Substitutions in a minibinder against a bacterial YkoF-domain protein

The starting design is a 94-residue minibinder that rests its third and fifth helices and nearby loops against a bacterial thiamin/hydroxymethyl pyrimidine-binding YkoF putative domain-containing protein. All structures and binding effects described here are computed, not measured.

Target sequence: MNVQAQISIYPLKVDSLSEPIEQFCGVLETHGLEVQTRQMCSYLCGESDIVFKALKEAFDLVSGKYGVVMDLKISNACPAESH

Starting binder sequence: SREREFREAAREIYNSEKYQRIFNPLERFHYGMKRASAAAERLGVSPEEASRIAADALEEFVRNNAGNYSAEQIDHLYVVARAVREHPGIFENQ

Co-folded model of the target and the binder:
Amino acid sequence: MNVQAQISIYPLKVDSLSEPIEQFCGVLETHGLEVQTRQMCSYLCGESDIVFKALKEAFDLVSGKYGVVMDLKISNACPAESH
Amino acid sequence: SREREFREAAREIYNSEKYQRIFNPLERFHYGMKRASAAAERLGVSPEEASRIAADALEEFVRNNAGNYSAEQIDHLYVVARAVREHPGIFENQ
Repeated sequence: MNVQAQISIYPLKVDSLSEPIEQFCGVLETHGLEVQTRQMCSYLCGESDIVFKALKEAFDLVSGKYGVVMDLKISNACPAESH
Repeated sequence: SREREFREAAREIYNSEKYQRIFNPLERFHYGMKRASAAAERLGVSPEEASRIAADALEEFVRNNAGNYSAEQIDHLYVVARAVREHPGIFENQ
């Protein structure tokens, strides 16, 4: 099934935000996901199995290097409409 | 007390013009957290105390300034306040 995800990742103790964010997004992109950067979050759509696998792998990569908080909102409620 | 001094320092950070001008929630968190962590270290406040006090001060800031922010911005500020409260490790290695 197709899902939509809003993603906010907060590295907790880093000198530069760019490295953990680039690593996180890079993993998502290797799974064929198009990450849309918005002012308040990152956004993507995809097949649920791919999205969850990509998110787990991206989180595992950055959490292995940094303390992070990942805030997710995931919905299967139609790609073009909210409920 | 050290706790009172830290609380005032956290309030000054969150009410500062520099903090309030940062629009991106991640950059804003990063700015505030670095300054709060430095203040806790300078004042000798334990990570557990610093976590609680900084989260309380941030929640106070949100309550006092909610009219100046969108609902989405408020959501991010509360996510950050929860992260600060639940993760004393932010203040370790000071």

On helix 3 of the binder, Leu26, Phe29 and His30 cover target Tyr10, Leu12, Val14, Leu17 and Ile21. From helix 5, His76, Val79 and Val80 also meet Tyr10. Binder Phe23, Pro25, Glu72, Gln73 and His76 surround target Met40, while the binder's C-terminal loop lies along target Leu12 and Lys13.

After Leu26Thr, the binder is predicted to hold the target more tightly than the starting design does. Leucine on helix 3 touches target Tyr10, Leu17 and Ile21. Threonine gives up Ile21 but hydrogen bonds to the backbone of target Ile9, and neighbouring binder Pro25 now reaches Tyr10. The more compact side chain may let the helix settle closer to this strand. This variant becomes the current lead.

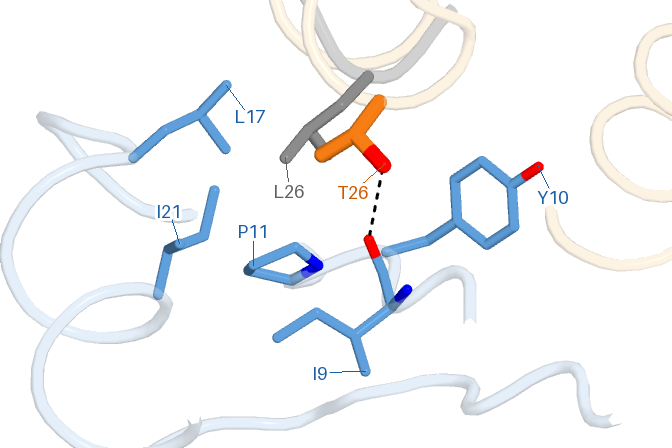
Leu26Thr, with the old side chain in gray, the new one in orange, and target Ile9, Tyr10, Leu17 and Ile21 in blue. Throughout, dashed lines are the polar contacts of just the one model drawn; a bond that most other predictions lack is treated as absent in the text.

If the binder takes on Phe29Leu, its engagement with the target will likely be severely impaired. The phenylalanine on helix 3 lies against target Tyr10 and Leu12, whereas the leucine variant cannot be placed reliably on the target. This particular lead may depend on the ring's coverage, but there are no new contacts to confirm it. Phe29 stays.

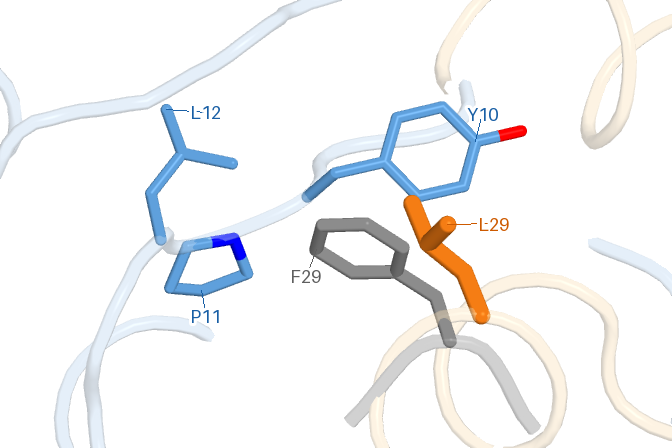
Phe29Leu beside target Tyr10, Pro11 and Leu12.

Modelling estimates that Ile90Asp diminishes binding. Both side chains touch target Leu12 from the C-terminal loop, but binder His76 loses its hydrogen bond to the backbone of target Met40. A carboxylate is costly to strip of water and probably makes a poor neighbour for leucine. The current lead is unchanged.

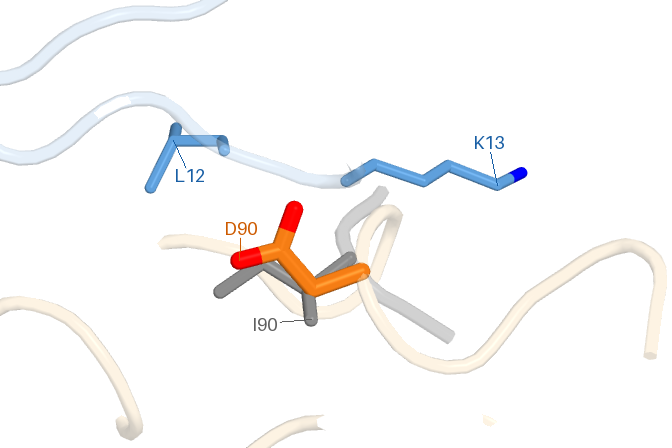
Ile90Asp beside target Leu12 and Lys13.

The Gly89Glu variant's predicted affinity for the target increases. This loop position only grazes target Lys13 before and after, so direct contacts do not explain the gain. Longer-range attraction to the lysine, or a less flexible loop once glycine is gone, could contribute. Glu89 joins Thr26 in the current lead.

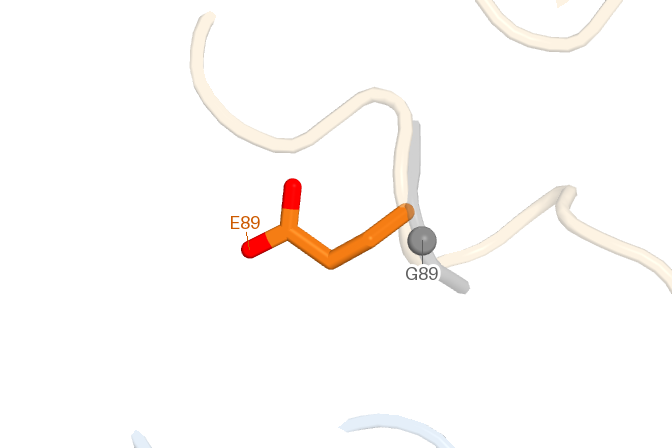
Gly89Glu, with no target residue near enough to be drawn.

The binder bearing Pro25Trp is expected to engage the target less tightly than the current lead does. Proline, at the start of helix 3, contacts target Tyr10 and Met40. Tryptophan keeps Met40 but trades Tyr10 for target Gln39, with which it forms a backbone-to-backbone hydrogen bond. Binder Gln73 also bonds to Gln39, while His76 loses its bond to Tyr10. The bulky ring may shift the binder away from the tyrosine, and Pro25 is retained.

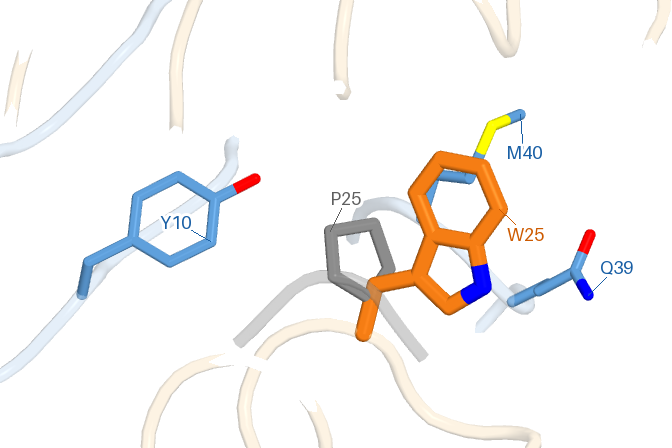
Pro25Trp among target Tyr10, Gln39 and Met40.

After His87Phe, the modelled hold on the target is looser than that of the current lead. Histidine in the C-terminal loop rests on target Leu12, whereas phenylalanine contacts target Val69 instead. The added hydrophobicity apparently does not make up for leaving Leu12 or losing the polar ring, so His87 stays.

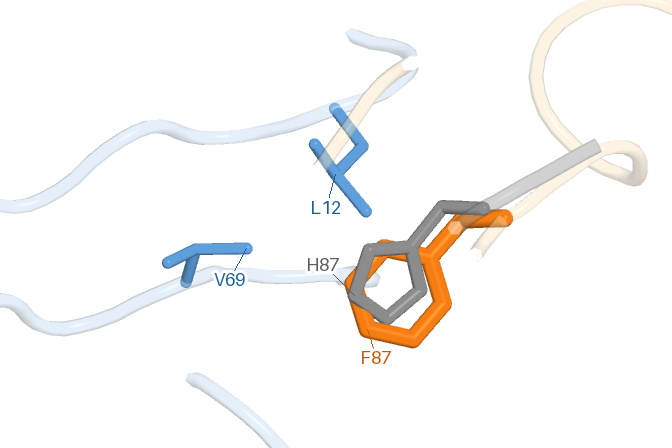
His87Phe near target Leu12 and Val69.

With His76Asp, engagement will likely be impaired. Histidine on helix 5 lies against target Met40 and hydrogen bonds to its backbone and to target Tyr10. Aspartate does none of this and sits close to the negative charge of target Asp71, while binder Glu72 also leaves Met40. Repulsion and lost packing probably both contribute, and the substitution is dropped.

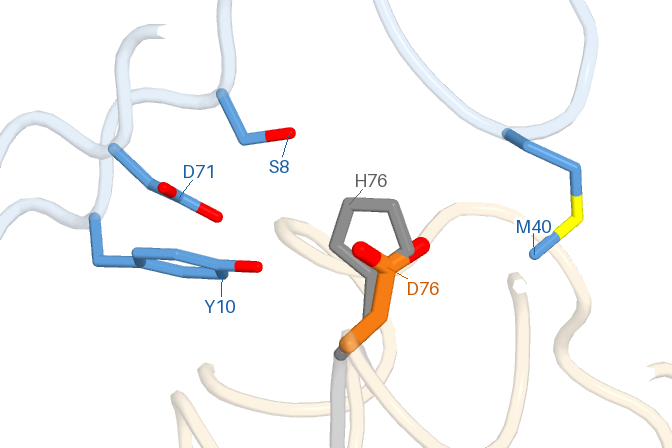
His76Asp among target Ser8, Tyr10, Met40 and Asp71.

The calculations indicate that Phe23Glu leaves binding essentially unchanged. In the current lead, this phenylalanine in the loop before helix 3 only brushes target Gln39 and Met40. Glutamate contacts Gln39 and hydrogen bonds to it, but such a bond may gain little over bonding to water. The lead keeps Phe23.

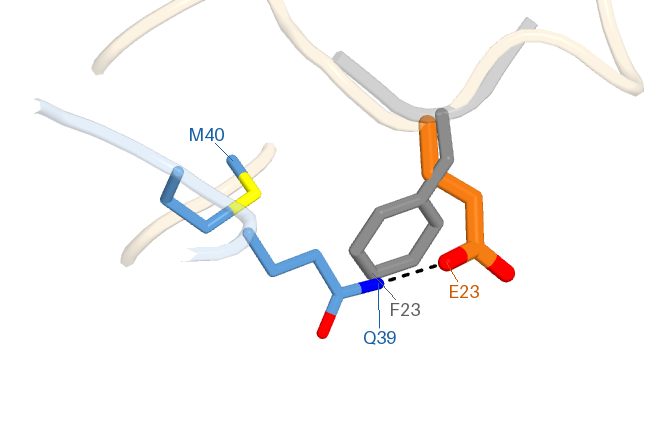
Phe23Glu beside target Gln39 and Met40.

The computed affinity of the Ala83Ile variant rises. Alanine on helix 5 scarcely reaches target Val69, whereas isoleucine packs against both Val69 and Tyr10. The larger, branched side chain plausibly fills a hydrophobic gap over the target's strands, and the gain comes even though binder His76 loses its hydrogen bond to Tyr10. The current lead is now Leu26Thr/Ala83Ile/Gly89Glu.

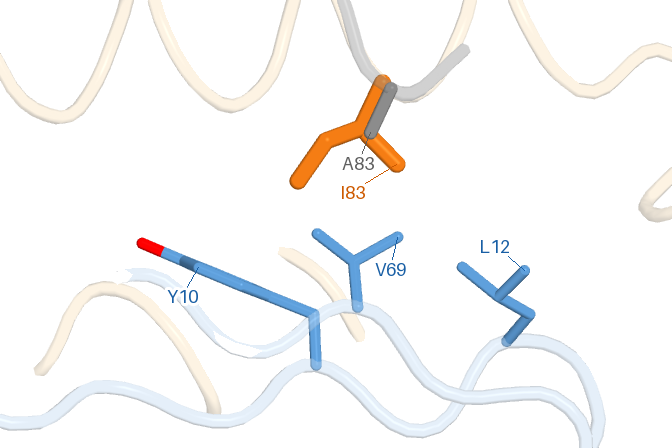
Ala83Ile near target Tyr10, Leu12 and Val69.

The binder bearing His30Glu is predicted to engage the target less tightly than the current lead. Histidine on helix 3 spans target Val14 and Leu17, but glutamate keeps only Leu17. A new contact between binder Lys34 and target Asp15 does not compensate. Uncovering Val14 and bringing a negative charge toward Asp15 are both plausible costs, and His30 remains.

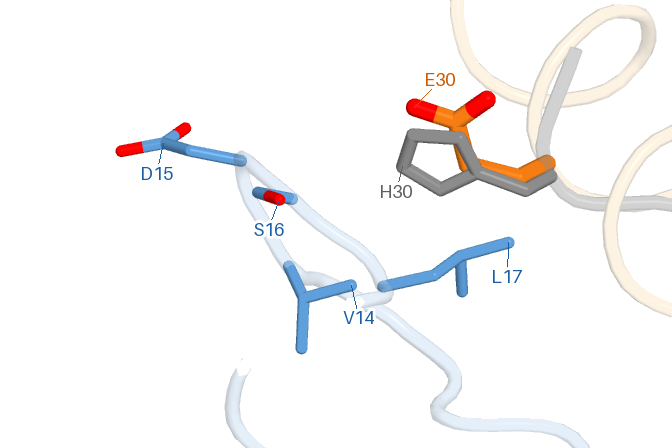
His30Glu beside target Val14, Asp15, Ser16 and Leu17.

After Ile90Gln, the binder is expected to hold on about as tightly as the current lead. Glutamine keeps the contact with target Leu12 and adds Lys13. Binder Glu92 loses its backbone hydrogen bond to Lys13, while His30 bonds to the backbone of target Asp15 and Val79 meets target Tyr10. Set beside aspartate, this suggests that a longer, neutral polar residue is acceptable here. Ile90 is kept.

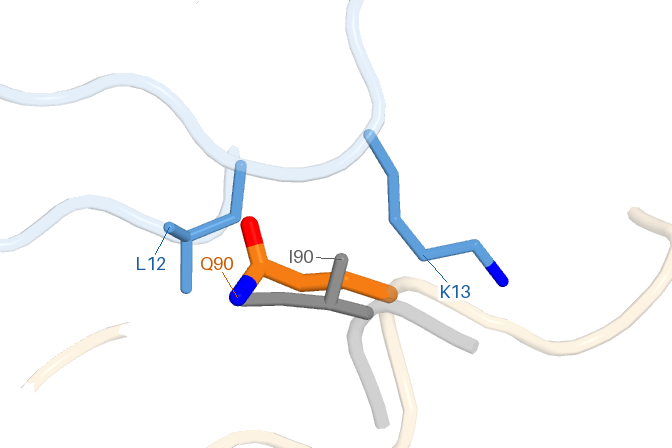
Ile90Gln beside target Leu12 and Lys13.

If the binder takes on Asn24Ser, its engagement will likely be preserved. Asparagine, just before helix 3, hydrogen bonds to the backbone of target Gln39, which the shorter serine hardly reaches. Target Tyr10 gains contact with binder Val79 and loses it with Thr26. The hydrogen bond appears dispensable, but the lead retains Asn24.

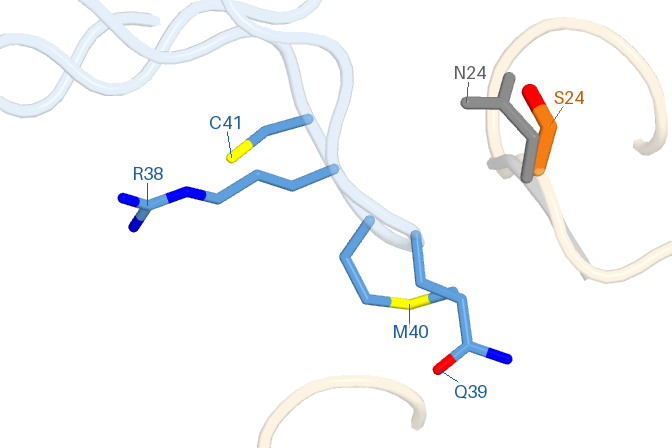
Asn24Ser near target Arg38, Gln39, Met40 and Cys41.

Modelling estimates that Glu72Asp makes little difference to binding. Glutamate on helix 5 leans on target Met40, and the shorter aspartate keeps the charge but nearly loses the contact. Binder Thr26 also slips off target Tyr10. The reach of Glu72 seems to add little, and the current lead stands.

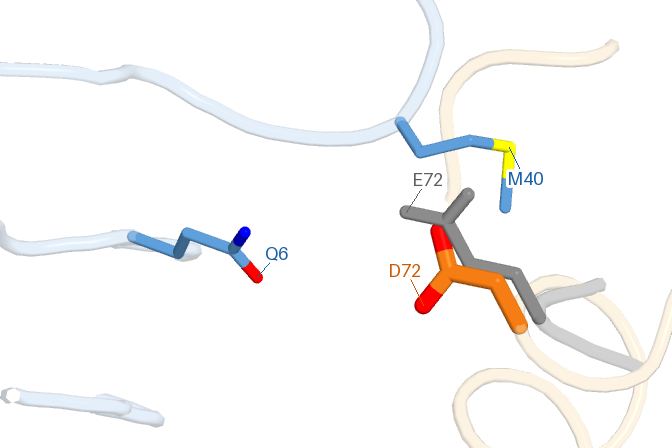
Glu72Asp near target Gln6 and Met40.

When Phe29Leu is made in the current lead, predicted affinity is maintained. Leucine keeps target Tyr10 but loses Leu12. Binder His30 gains hydrogen bonds to the backbone of target Val14 and Asp15, Val79 replaces Val80 against Tyr10, and Glu27 leaves target Leu17. The same substitution carries a large penalty before Glu89 and Ile83 are present. Extra packing from Ile83 may explain the tolerance, although no variant separates its role from that of Glu89. Phe29 is retained.

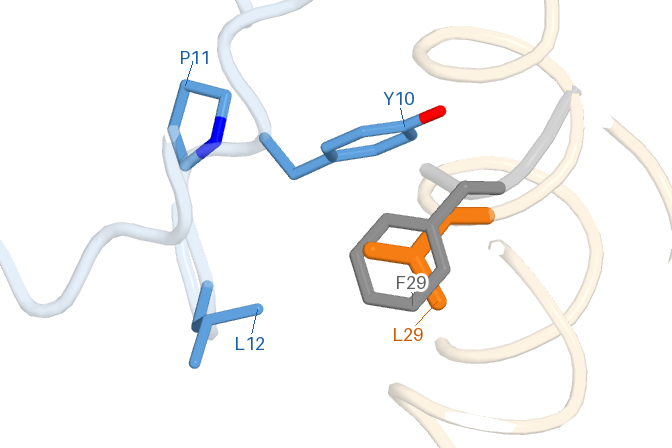
Phe29Leu with target Tyr10, Pro11 and Leu12.

Bearing Phe23Glu, now alongside Ile83, the binder is computed to engage the target about as tightly as the current lead. Either side chain contacts target Gln39, this time without a hydrogen bond. Similar results for an aromatic and an acidic residue suggest a permissive loop position. The substitution is not carried forward.

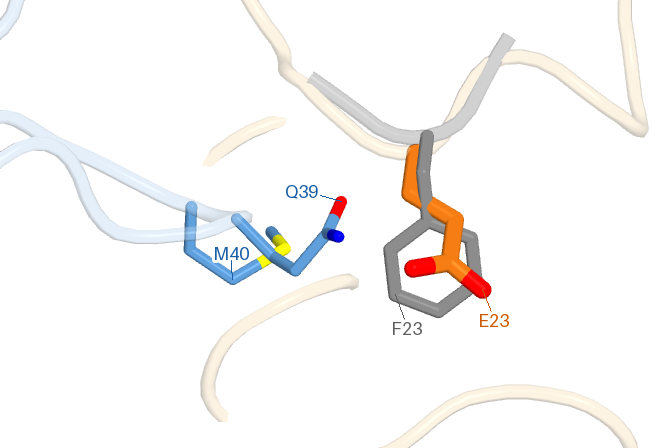
Phe23Glu with target Gln39 and Met40.

After Phe29Gly, the predicted hold on the target is about as tight as that of the current lead. Without a side chain, the position loses target Tyr10 and Leu12 and makes no lasting contact, and binder Pro25 also leaves Tyr10. However, binder Met33 now covers Leu12 and Val79 meets Tyr10, so other residues appear able to stand in for the ring in this background. The lead is unchanged.

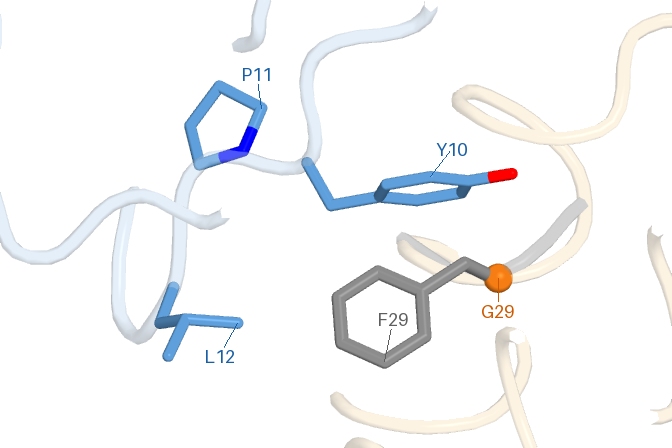
Phe29Gly beside target Tyr10, Pro11 and Leu12.

If the binder takes on Val79Arg, its engagement will likely be greatly impaired. Valine on helix 5 sits just at the edge of contact with target Tyr10 and Asp71. Arginine forms a salt bridge with Asp71, and binder Glu72, Gln73 and His76 gain hydrogen bonds to target Gln6, Gln39 and Tyr10, respectively. Yet binder Pro25 and Thr26 lose their packing against Tyr10, as does Glu72 against target Met40. The long, charged side chain probably disturbs a nonpolar fit that is worth more than the new polar bonds. Val79 stays.

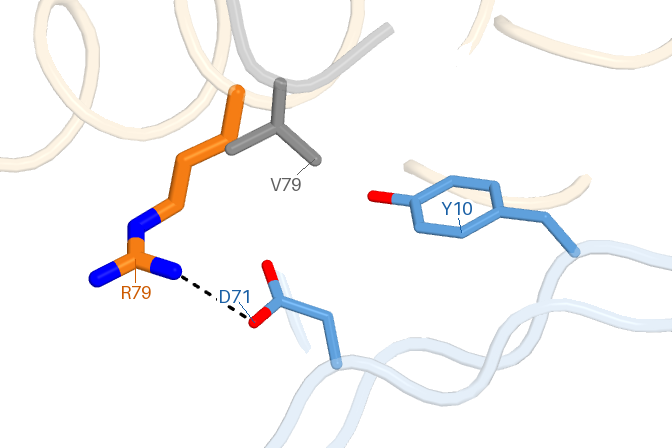
Val79Arg near target Tyr10 and Asp71.

The calculations suggest that Thr26Pro does not appreciably change binding. Proline lacks threonine's hydrogen bond to the backbone of target Ile9 and its contact with Leu17, but nestles against Ile9 and Tyr10, and binder Val79 also meets Tyr10. This supports the idea that compact size matters more here than the hydrogen bond itself. The lead keeps Thr26.

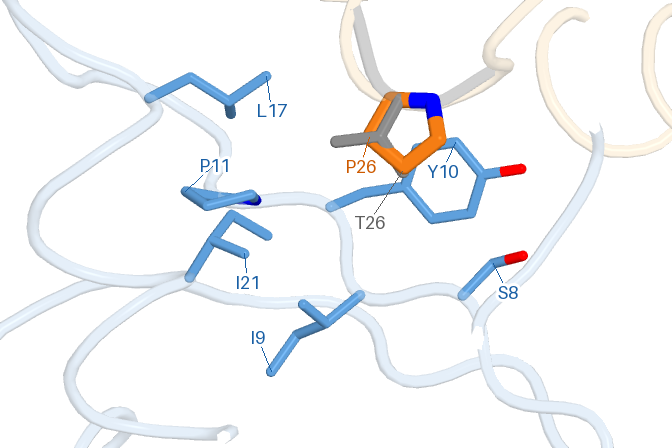
Thr26Pro among target Ile9, Tyr10, Leu17 and Ile21.

The Ile83Val variant's modelled affinity decreases. Valine, one carbon smaller, still touches target Val69 but no longer reaches Tyr10, and binder Thr26 loses Tyr10 as well. As with alanine, the side chain appears too short to bridge the two target residues, so Ile83 is retained.

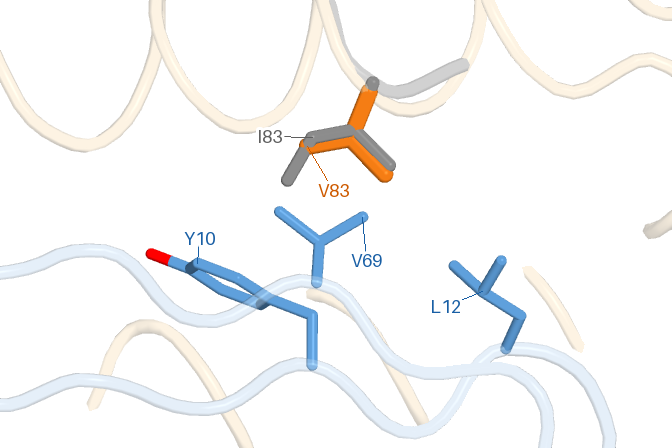
Ile83Val near target Tyr10, Leu12 and Val69.

The best design of the series is Leu26Thr/Ala83Ile/Gly89Glu. It is predicted to bind far better than the starting design, and its interface is modelled with confidence.

Final binder sequence: SREREFREAAREIYNSEKYQRIFNPTERFHYGMKRASAAAERLGVSPEEASRIAADALEEFVRNNAGNYSAEQIDHLYVVARIVREHPEIFENQ

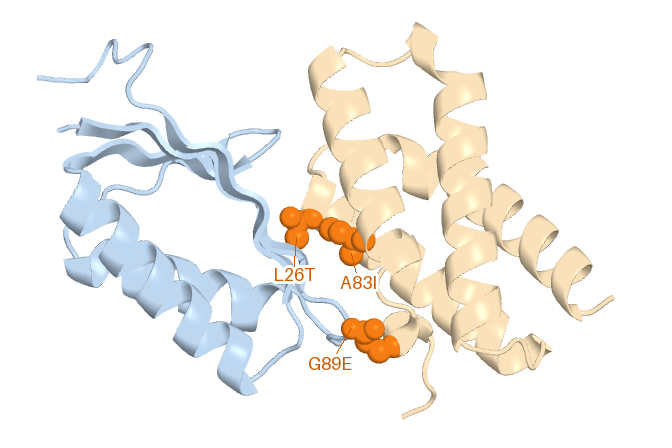
The final complex, with the target in pale blue, the binder in pale orange and the side chains that differ from the start as orange spheres.

Overall, the predictions favor close, largely nonpolar packing around target Tyr10, extending to Leu12, Leu17, Met40 and Val69. On the binder, this means a compact threonine or proline at position 26 and an isoleucine at 83, long enough to span target Tyr10 and Val69. Pro25, His30, His76, Val79 and His87 each fare better than the one alternative tried, and glutamate is preferred to glycine at 89 for reasons the contacts leave open. Positions 23, 24 and 72 accept the changes tested, position 90 accepts isoleucine or glutamine, and position 29 tolerates smaller residues in the design carrying Ile83 and Glu89.

The predictions disfavor acidic residues at binder positions 30, 76 and 90, tryptophan at 25, phenylalanine at 87, a shorter side chain at 83 and, especially, arginine at 79. New hydrogen bonds or a salt bridge are not expected to help when they come at the cost of the binder's overall fit around target Tyr10.